Target: Carrier domain-containing protein, from Lachnospiraceae bacterium: MGEYNNMAQYTRDEIKEKTLKIIHNCVPELDGVEITESSVVNTDMGMDSMNFILVICKIEAEFDIKIPNRQWNRLRTFGQLVDAIEKYSKK
Starting design, a 90-residue minibinder: SLLDDLKEAIELLKDGVIKYPKYYVLADSYVAFRAIEDAVEEGEADWKEASKVLDGLWEIIEKVGVPKDLEELKKRFKVVKDKVKEKANN

A model of the two together, with the target as the first chain:
């Protein structure tokens, strides 16, 4: 019996690293800003709604996932965003 | 089917948002199409509201125009818009 049978495609650390790259690419104003799991990454932190939608589009393309639209306004923090990516990456 | 048409347009919209991030009507359209897709899959679509939203976005697309490489997206948008309007009128 192998160590895994139904594996997530990415570890949490891999998801965090790829997602941070996407965020910094989409919002260059955040270059040099420390983003932790508790950091607010939605419109409340000055990320406008268009940049947030761009981030979602790039995440869905990068991870080949579809985050249900009803979930998007629950993704306030970086950690919540990573949690959603983990959930929908496990198929 | 309408759901198939939605999924096809959504992929083109996603690509368009990534390619033209400052063409804001594309991001607004992506949000609208994804919301409609979710509602259709859940059997809870409000067809009149959906039609109203798509008509508004289409008006902007018609005024502003689209880059030449997005003409297929524009066609797919209209297919969905027309089908949603048809459902709203039933």
């Amino acid at each position: 019996m192998g160590e895994y049978n139904n594996m997530a495609q990415y570890t949490r650390d891999e998801i965090k690293e790829k997602t941070l790259k996407i965020i910094h690419n989409c919002v260059p104003e955040l270059d040099g800003v420390e983003i932790t799991e508790s950091s607010v990454v939605n419109t409340d932190m000055g990320m406008d709604s268009m940049n947030f939608i761009l981030v979602i589009c790039k995440i869905e393309a990068e991870f080949d996932i579809k985050i249900p639209n009803r979930q998007w306004n629950r993704l306030r923090t970086f950690g919540q965003l990573v949690d959603a990516i983990e959930k929908y990456s496990k198929k | 089917s309408l759901l198939d048409d939605l999924k096809e347009a959504i992929e083109l919209l996603k690509d368009g948002v990534i390619k033209y991030p400052k063409y804001y009507v594309l991001a607004d359209s992506y949000v609208a199409f994804r919301a409609i897709e979710d509602a259709v899959e859940e059997g809870e679509a409000d067809w009149k509201e959906a039609s109203k939203v798509l008509d508004g976005l289409w008006e902007i697309i018609e005024k502003v125009g689209v880059p030449k490489d997005l003409e297929e997206l524009k066609k797919r948008f209209k297919v969905v818009k027309d089908k949603v309007k048809e459902k709203a009128n039933n």

Every structure and every binding effect described here is the output of a computation, not a laboratory measurement.

Step 1: K14R

The starting design is the current lead. What happens when K14, on the binder's helix 1, becomes arginine? Predicted binding is stronger, and R14 is carried forward. The binder's K14 rests against the target's C57; R14 keeps that contact and adds one with the target's E60. Arginine is larger than lysine and equally positive, so a likely reason is that it reaches acidic E60 better.

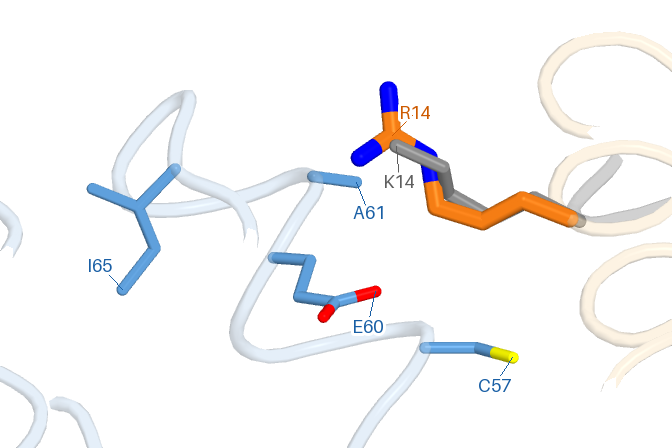
K14R on the binder, with the old side chain in gray, the new one in orange and the target's C57, E60, A61 and I65 in blue. The close-ups each come from a single predicted structure, whose polar contacts are dashed; the text counts only contacts that most of the models share.

Step 2: I10F

Does a larger, aromatic side chain help at position 10, also on helix 1? I10F leaves predicted binding about level, so the current lead keeps I10. Isoleucine only grazes the target's K66, while F10 lies more fully against it. The extra contact seems to earn little, perhaps because an aromatic ring gives a charged lysine no opposite charge to pair with.

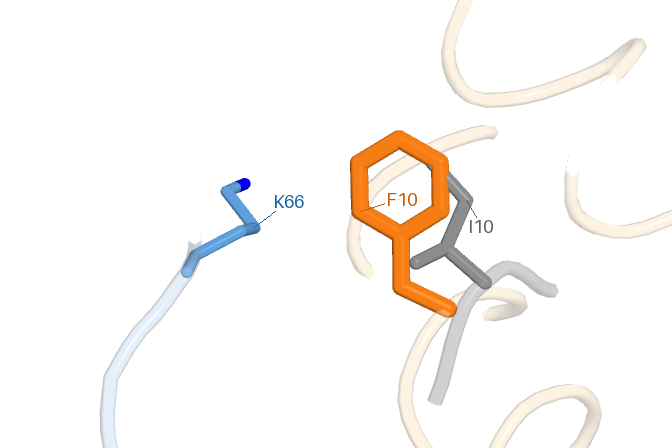
I10F on the binder, beside the target's K66.

Step 3: I10V/I18Y

How does helix 1 take two edits at once, a trimmed I10V and an aromatic I18Y? Predicted binding is far weaker, and neither edit is kept. In the current lead, I18 sits against the target's C57 and K58, and I10 makes only a slight contact with K66. The variant has no reliable predicted placement, so its contacts are unknown. Tyrosine may be too bulky or too polar for the I18 site, but the pair can't be separated.

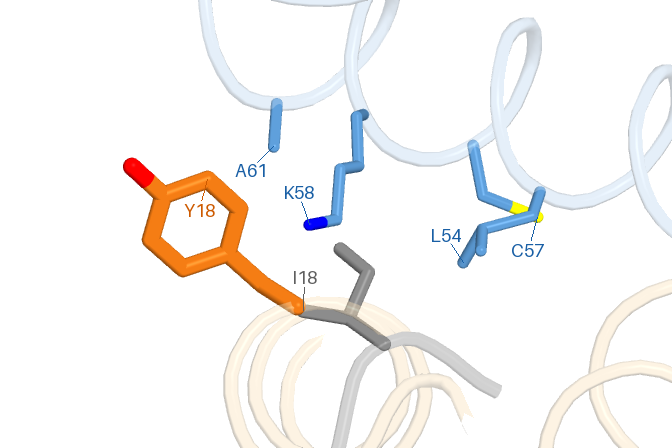
I18Y on the binder, near the target's L54, C57, K58 and A61.

Step 4: Y24E/A35K

Can helix 2 trade an aromatic for an acid at its start, Y24E, and gain a positive charge further along, A35K? The pair is predicted to boost binding, and both edits join the current lead. E24 still touches the target's M50, as Y24 did, and K35 meets N69 as lightly as A35 did. The binder's unedited A27 now reaches M50 too. These contacts only partly explain the gain, and nothing here shows which edit matters more.

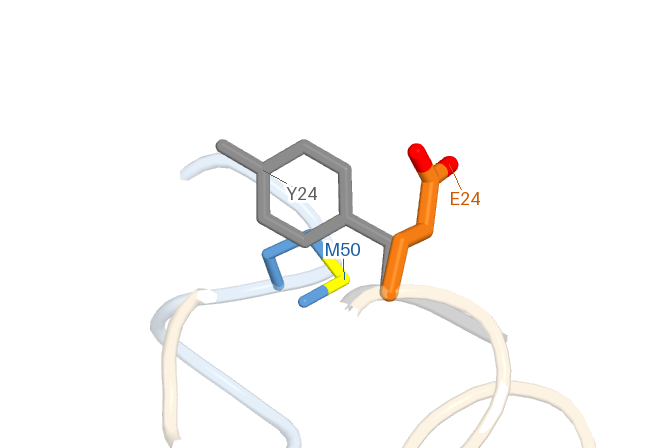
Y24E on the binder, beside the target's M50.

Step 5: K35V

Would an oily side chain serve better than the new lysine at position 35? K35V is predicted to diminish binding, so K35 stays. Valine brushes the target's N69 no more firmly than lysine does. Elsewhere, R14 loses a hydrogen bond to the backbone of the target's I65. The contacts at position 35 itself explain little; one possibility is that an oily group is a poor neighbor for polar N69.

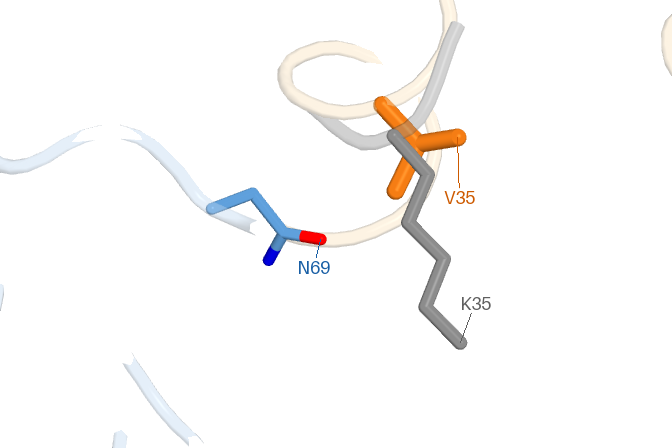
K35V on the binder, near the target's N69.

Step 6: I18R/E37D

What if I18 becomes a positive arginine while E37, on helix 2, shortens to aspartate? Predicted binding is far weaker, and the current lead is unchanged. Before the edits, I18 lies against the target's C57 and K58, and E37 forms a salt bridge with K66. No trustworthy pose emerges for the variant. R18 would bring a positive charge toward K58, which is also positive, and D37 is shorter than glutamate, so either edit could be costly.

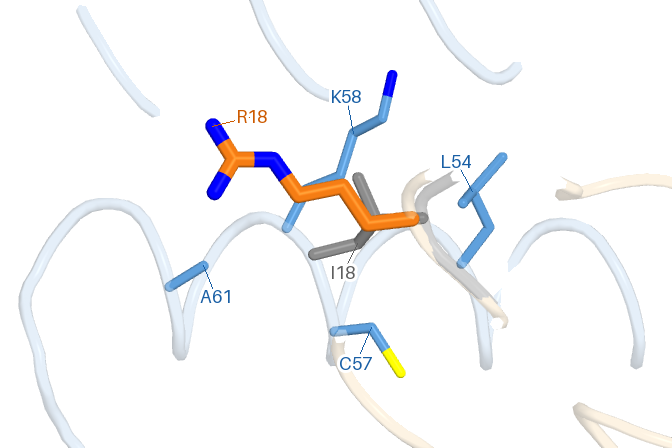
I18R on the binder, laid onto the earlier design's pose, near the target's L54, C57, K58 and A61.

Step 7: R34N/D38S

Can two charged residues on helix 2 give way to smaller, neutral ones, R34N and D38S? Predicted binding is far stronger, and both edits are carried forward. R34 had a salt bridge with the target's E60, contact with K66 and a hydrogen bond to the backbone of I67. N34 instead hydrogen-bonds to K66 and rests on N69 and W72. D38 had hydrogen-bonded to the backbone of N69 and R70, whereas S38 only grazes them. A plausible reason for the gain is that neutral N34 takes a positive charge away from K66.

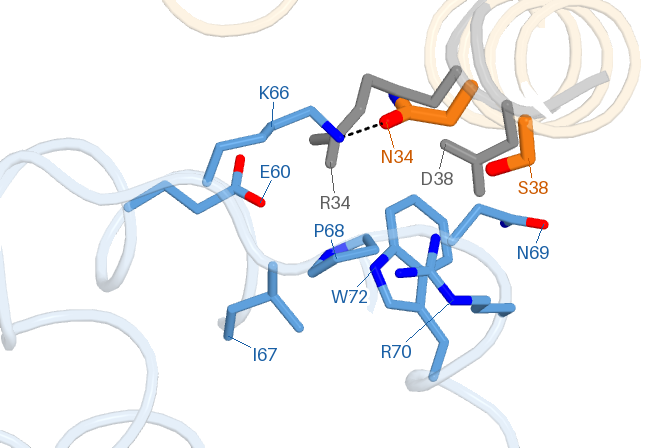
R34N and D38S on the binder, near the target's E60, K66, I67, P68, N69, R70 and W72.

Step 8: A27L/E37Y

Is there room on helix 2 for a larger A27L, together with an aromatic E37Y? Predicted binding drops sharply, and the current lead stands. The small A27 sits on the target's I53, and E37 holds a salt bridge with K66. The variant's placement is too uncertain to read new contacts. Leucine may crowd the site, and tyrosine lacks the negative charge that pairs with K66, though the two effects remain entangled.

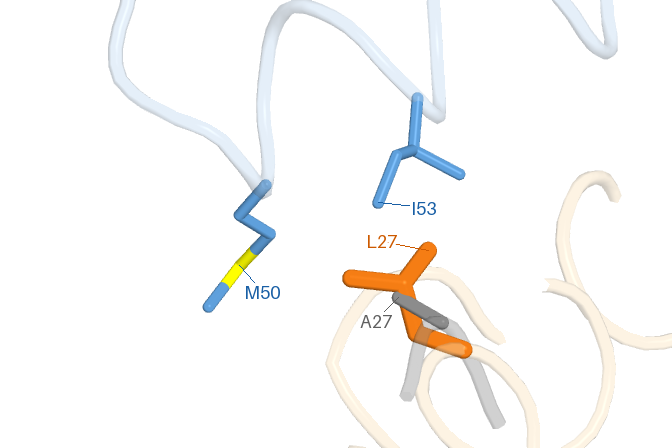
A27L on the binder, near the target's M50 and I53.

Step 9: I18W/N34I

What do a very large I18W and an oily N34I do together? They are predicted to weaken binding greatly, and neither is kept. I18 had been lying against the target's C57 and K58, while N34 supplied a hydrogen bond to K66 and contact with N69 and W72. The prediction offers no dependable pose to replace these. Tryptophan's bulk could be a problem, and isoleucine's side chain can't hydrogen-bond to K66.

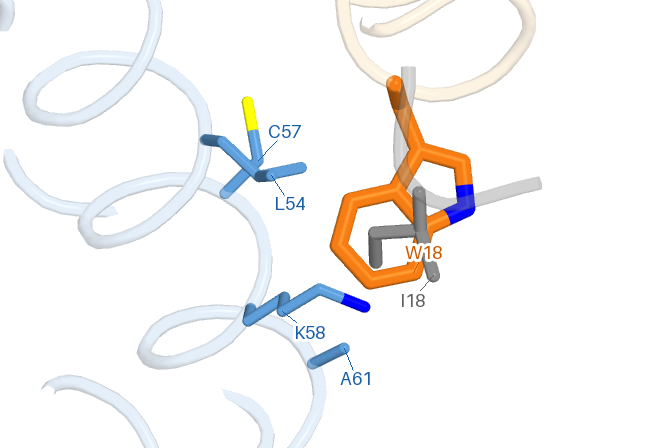
I18W on the binder, near the target's L54, C57, K58 and A61.

Step 10: R14E/P21G

How does the design respond to a reversed charge, R14E, and a loop proline replaced by glycine, P21G? Predicted binding is much weaker, so R14 and P21 remain. In the current lead, R14 has a salt bridge with the target's E60 and also touches C57; P21 rests on L54. No confident arrangement is found for the variant. E14 would set negative against negative at E60, and glycine has no side chain to cover L54. Either could contribute.

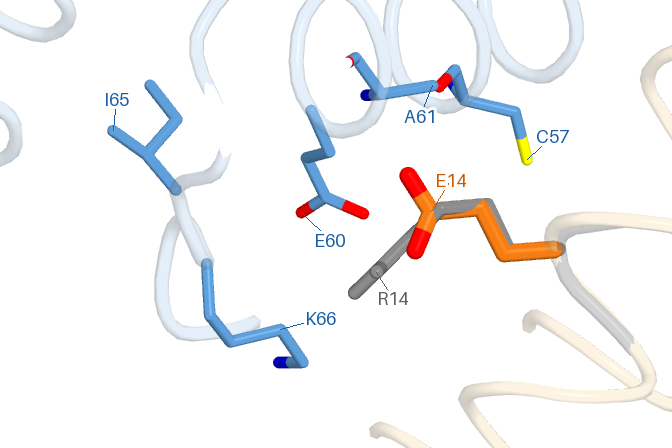
R14E on the binder, laid onto the earlier design's pose, near the target's C57, E60, A61, I65 and K66.

Step 11: S38D

Does it pay to bring aspartate back at position 38? On its own, S38D leaves predicted binding about where it was, and the current lead keeps S38. Yet the contacts change clearly: D38 regains hydrogen bonds to the backbone of the target's N69 and R70 and adds a salt bridge with R70. Meanwhile R14 gives up its salt bridge with E60 and touches A61, which may offset the gain. Since this variant keeps N34, the large improvement in step 7 appears to come from R34N, not D38S.

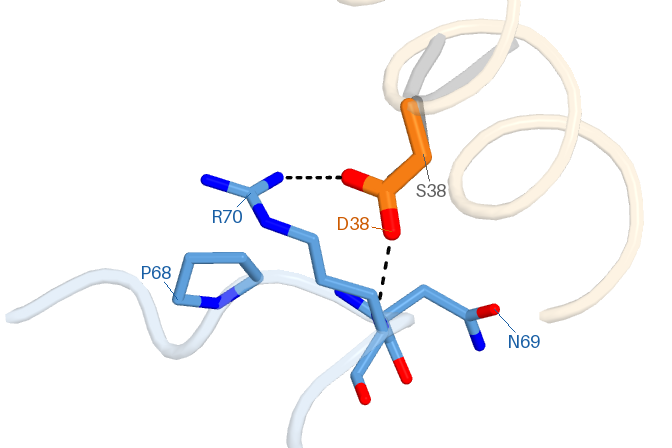
S38D on the binder, near the target's P68, N69 and R70.

Step 12: R14V/S38K

What if position 14 loses its charge, R14V, while position 38 gains a positive one, S38K? Predicted binding falls a long way, and both edits are dropped. R14 had been paired with the target's E60, and S38 had barely met N69 and R70. The new contacts can't be read with any confidence. Valine can't pair with E60, and K38 would bring like charge toward R70; the blame can't be divided between them.

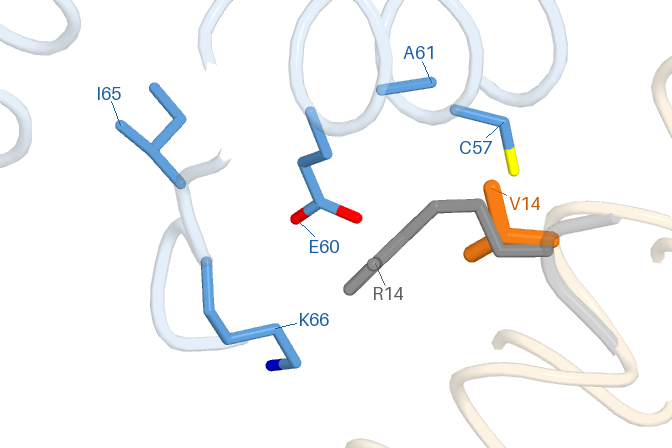
R14V on the binder, laid onto the earlier design's pose, near the target's C57, E60, A61, I65 and K66.

Step 13: Y23N/S38D

Does S38D fare differently alongside Y23N, an edit in the loop just before helix 2? Predicted binding is stronger, and both edits enter the current lead. Y23 had no steady contact with the target, while N23 lightly touches M50. D38 again hydrogen-bonds to the backbone of N69 and R70 and forms a salt bridge with R70. Because S38D alone made little difference, Y23N probably contributes, by itself or in combination, though so slight a contact hardly explains how.

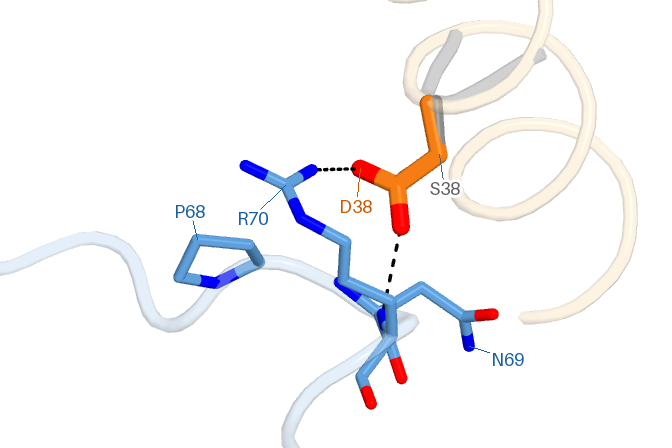
S38D on the binder, near the target's P68, N69 and R70.

Step 14: G16A/N90Q

Do edits away from the interface matter, here G16A on helix 1 and N90Q at the chain's end? Predicted binding is essentially unchanged, and the current lead stays as it is. None of these side chains, old or new, has a steady contact with the target. R14 does exchange its salt bridge with E60 for contact with A61, as it did in step 11, again without a net loss. That pairing may therefore be helpful without being essential.

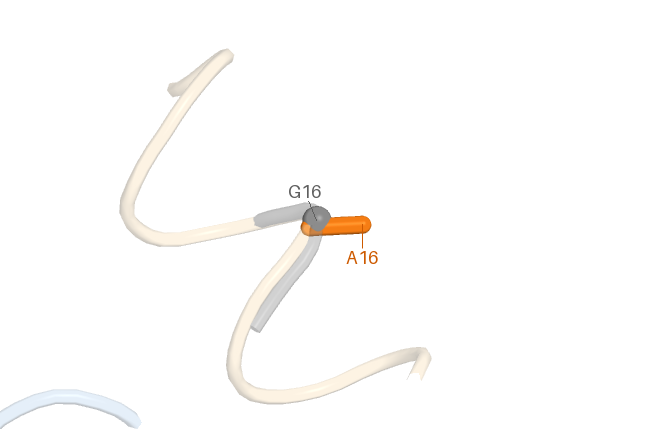
G16A on the binder, with no target residue close enough to be drawn.

Step 15: D5M/K35G

Can helix 1 lose a charge through D5M while position 35 loses its whole side chain through K35G? The prediction shows no real difference, so neither edit is adopted. Position 5 has no steady contact before or after, and position 35 only skims the target's N69 in both forms. Unless the two edits cancel out, lysine at 35 doesn't look essential.

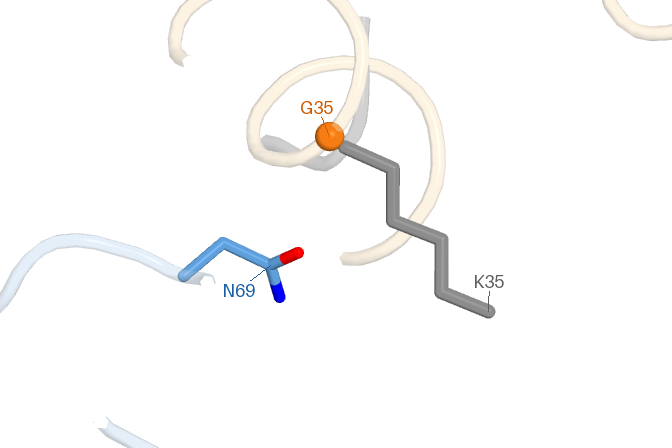
K35G on the binder, near the target's N69.

Step 16: N23L/E24R

What follows if the residues around the start of helix 2 turn oily, N23L, and positive, E24R? Predicted binding is weaker, and N23 and E24 stay. L23 loses the light touch on the target's M50, while R24 still rests on that residue, as E24 did. R14's salt bridge with E60 disappears as well, but steps 11 and 14 lost it at no net cost. The contacts leave the drop largely unexplained; the reversed charge at 24 is one candidate.

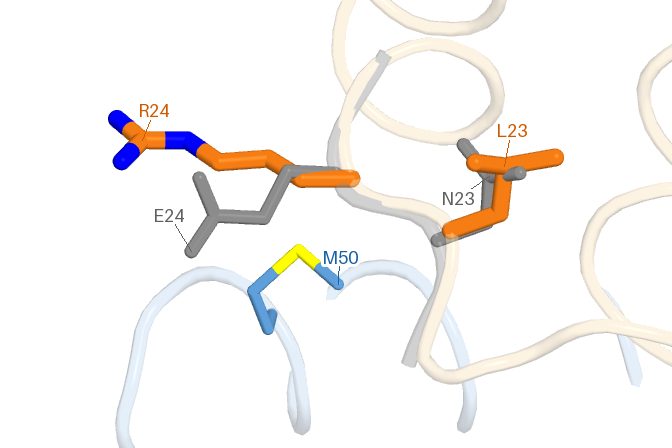
E24R and N23L on the binder, near the target's M50.

Step 17: R14K/A27W

How does the current lead take a return to lysine, R14K, combined with a very large A27W? Predicted binding is far weaker, and the lead is unchanged. R14 pairs with the target's E60 and touches C57, while A27 lies on M50 and I53. No firm pose is predicted for the variant. Lysine was workable at 14 in the starting design, so tryptophan's bulk at 27 is the likelier cause, though it isn't tested alone.

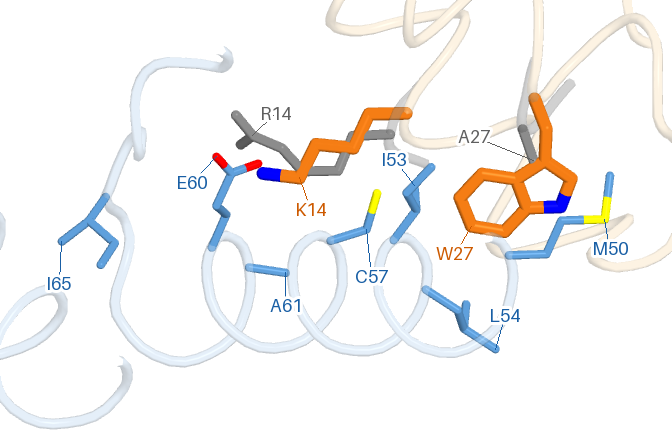
R14K and A27W on the binder, near the target's M50, I53, L54, C57, E60, A61 and I65.

Step 18: I10V/I18F

Does phenylalanine, an aromatic without tyrosine's polar group, suit position 18 when paired with I10V? Predicted binding is again far weaker, and I10 and I18 are retained. I18's contacts with the target's C57 and K58 have no dependable replacement, since the variant's pose is uncertain. With F18 no polar group can be blamed, so size or shape is the simpler suspicion, but I10V is present here as in step 3.

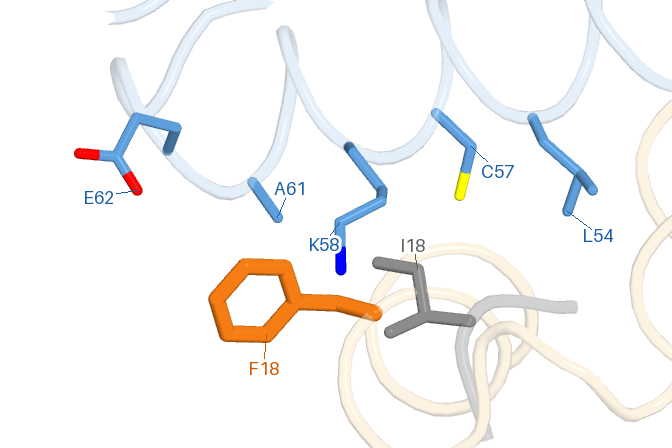
I18F on the binder, near the target's L54, C57, K58, A61 and E62.

The best design overall

The lead from step 13 is the overall best, with predicted binding far stronger than the starting design's. It differs from the start by K14R, Y23N, Y24E, R34N and A35K; position 38 is aspartate once more.

Best design: SLLDDLKEAIELLRDGVIKYPKNEVLADSYVAFNKIEDAVEEGEADWKEASKVLDGLWEIIEKVGVPKDLEELKKRFKVVKDKVKEKANN

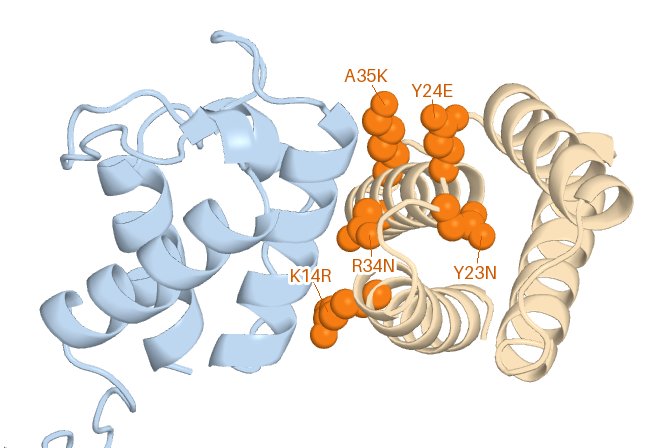
The whole complex, with the target in pale blue, the binder in pale orange and the side chains that differ from the start as orange spheres.

What this target wants from a binder

The predictions favor a compact, oily center with matched charges around it. On the binder, I18 faces the target's C57 and K58, V17 faces L54 and C57, P21 covers L54, and A27 and V31 meet I53. Isoleucine is the safe choice at 18 and a small alanine at 27: every larger replacement tried there coincides with a large predicted loss, though always beside a second edit.

Around that center, position 14 favors a positive side chain near E60, with arginine predicted to beat lysine. Position 34 favors asparagine, which is neutral and can hydrogen-bond to K66; this is the best-isolated large gain. Glutamate at 37 pairs with K66 and is best left alone, since both replacements fell in failing pairs. Aspartate at 38 and glutamate at 42 suit R70, although serine at 38 does about as well alone. Y30, which touches C57 and W72 and hydrogen-bonds to E60, was never varied.

Near M50, the predictions favor asparagine at 23 and glutamate at 24. Position 35 is more forgiving, but valine is predicted to weaken binding there. The things to avoid are bulk at 18 and 27, a negative charge at 14, and, more tentatively, added positive charge near K58, K66 or R70.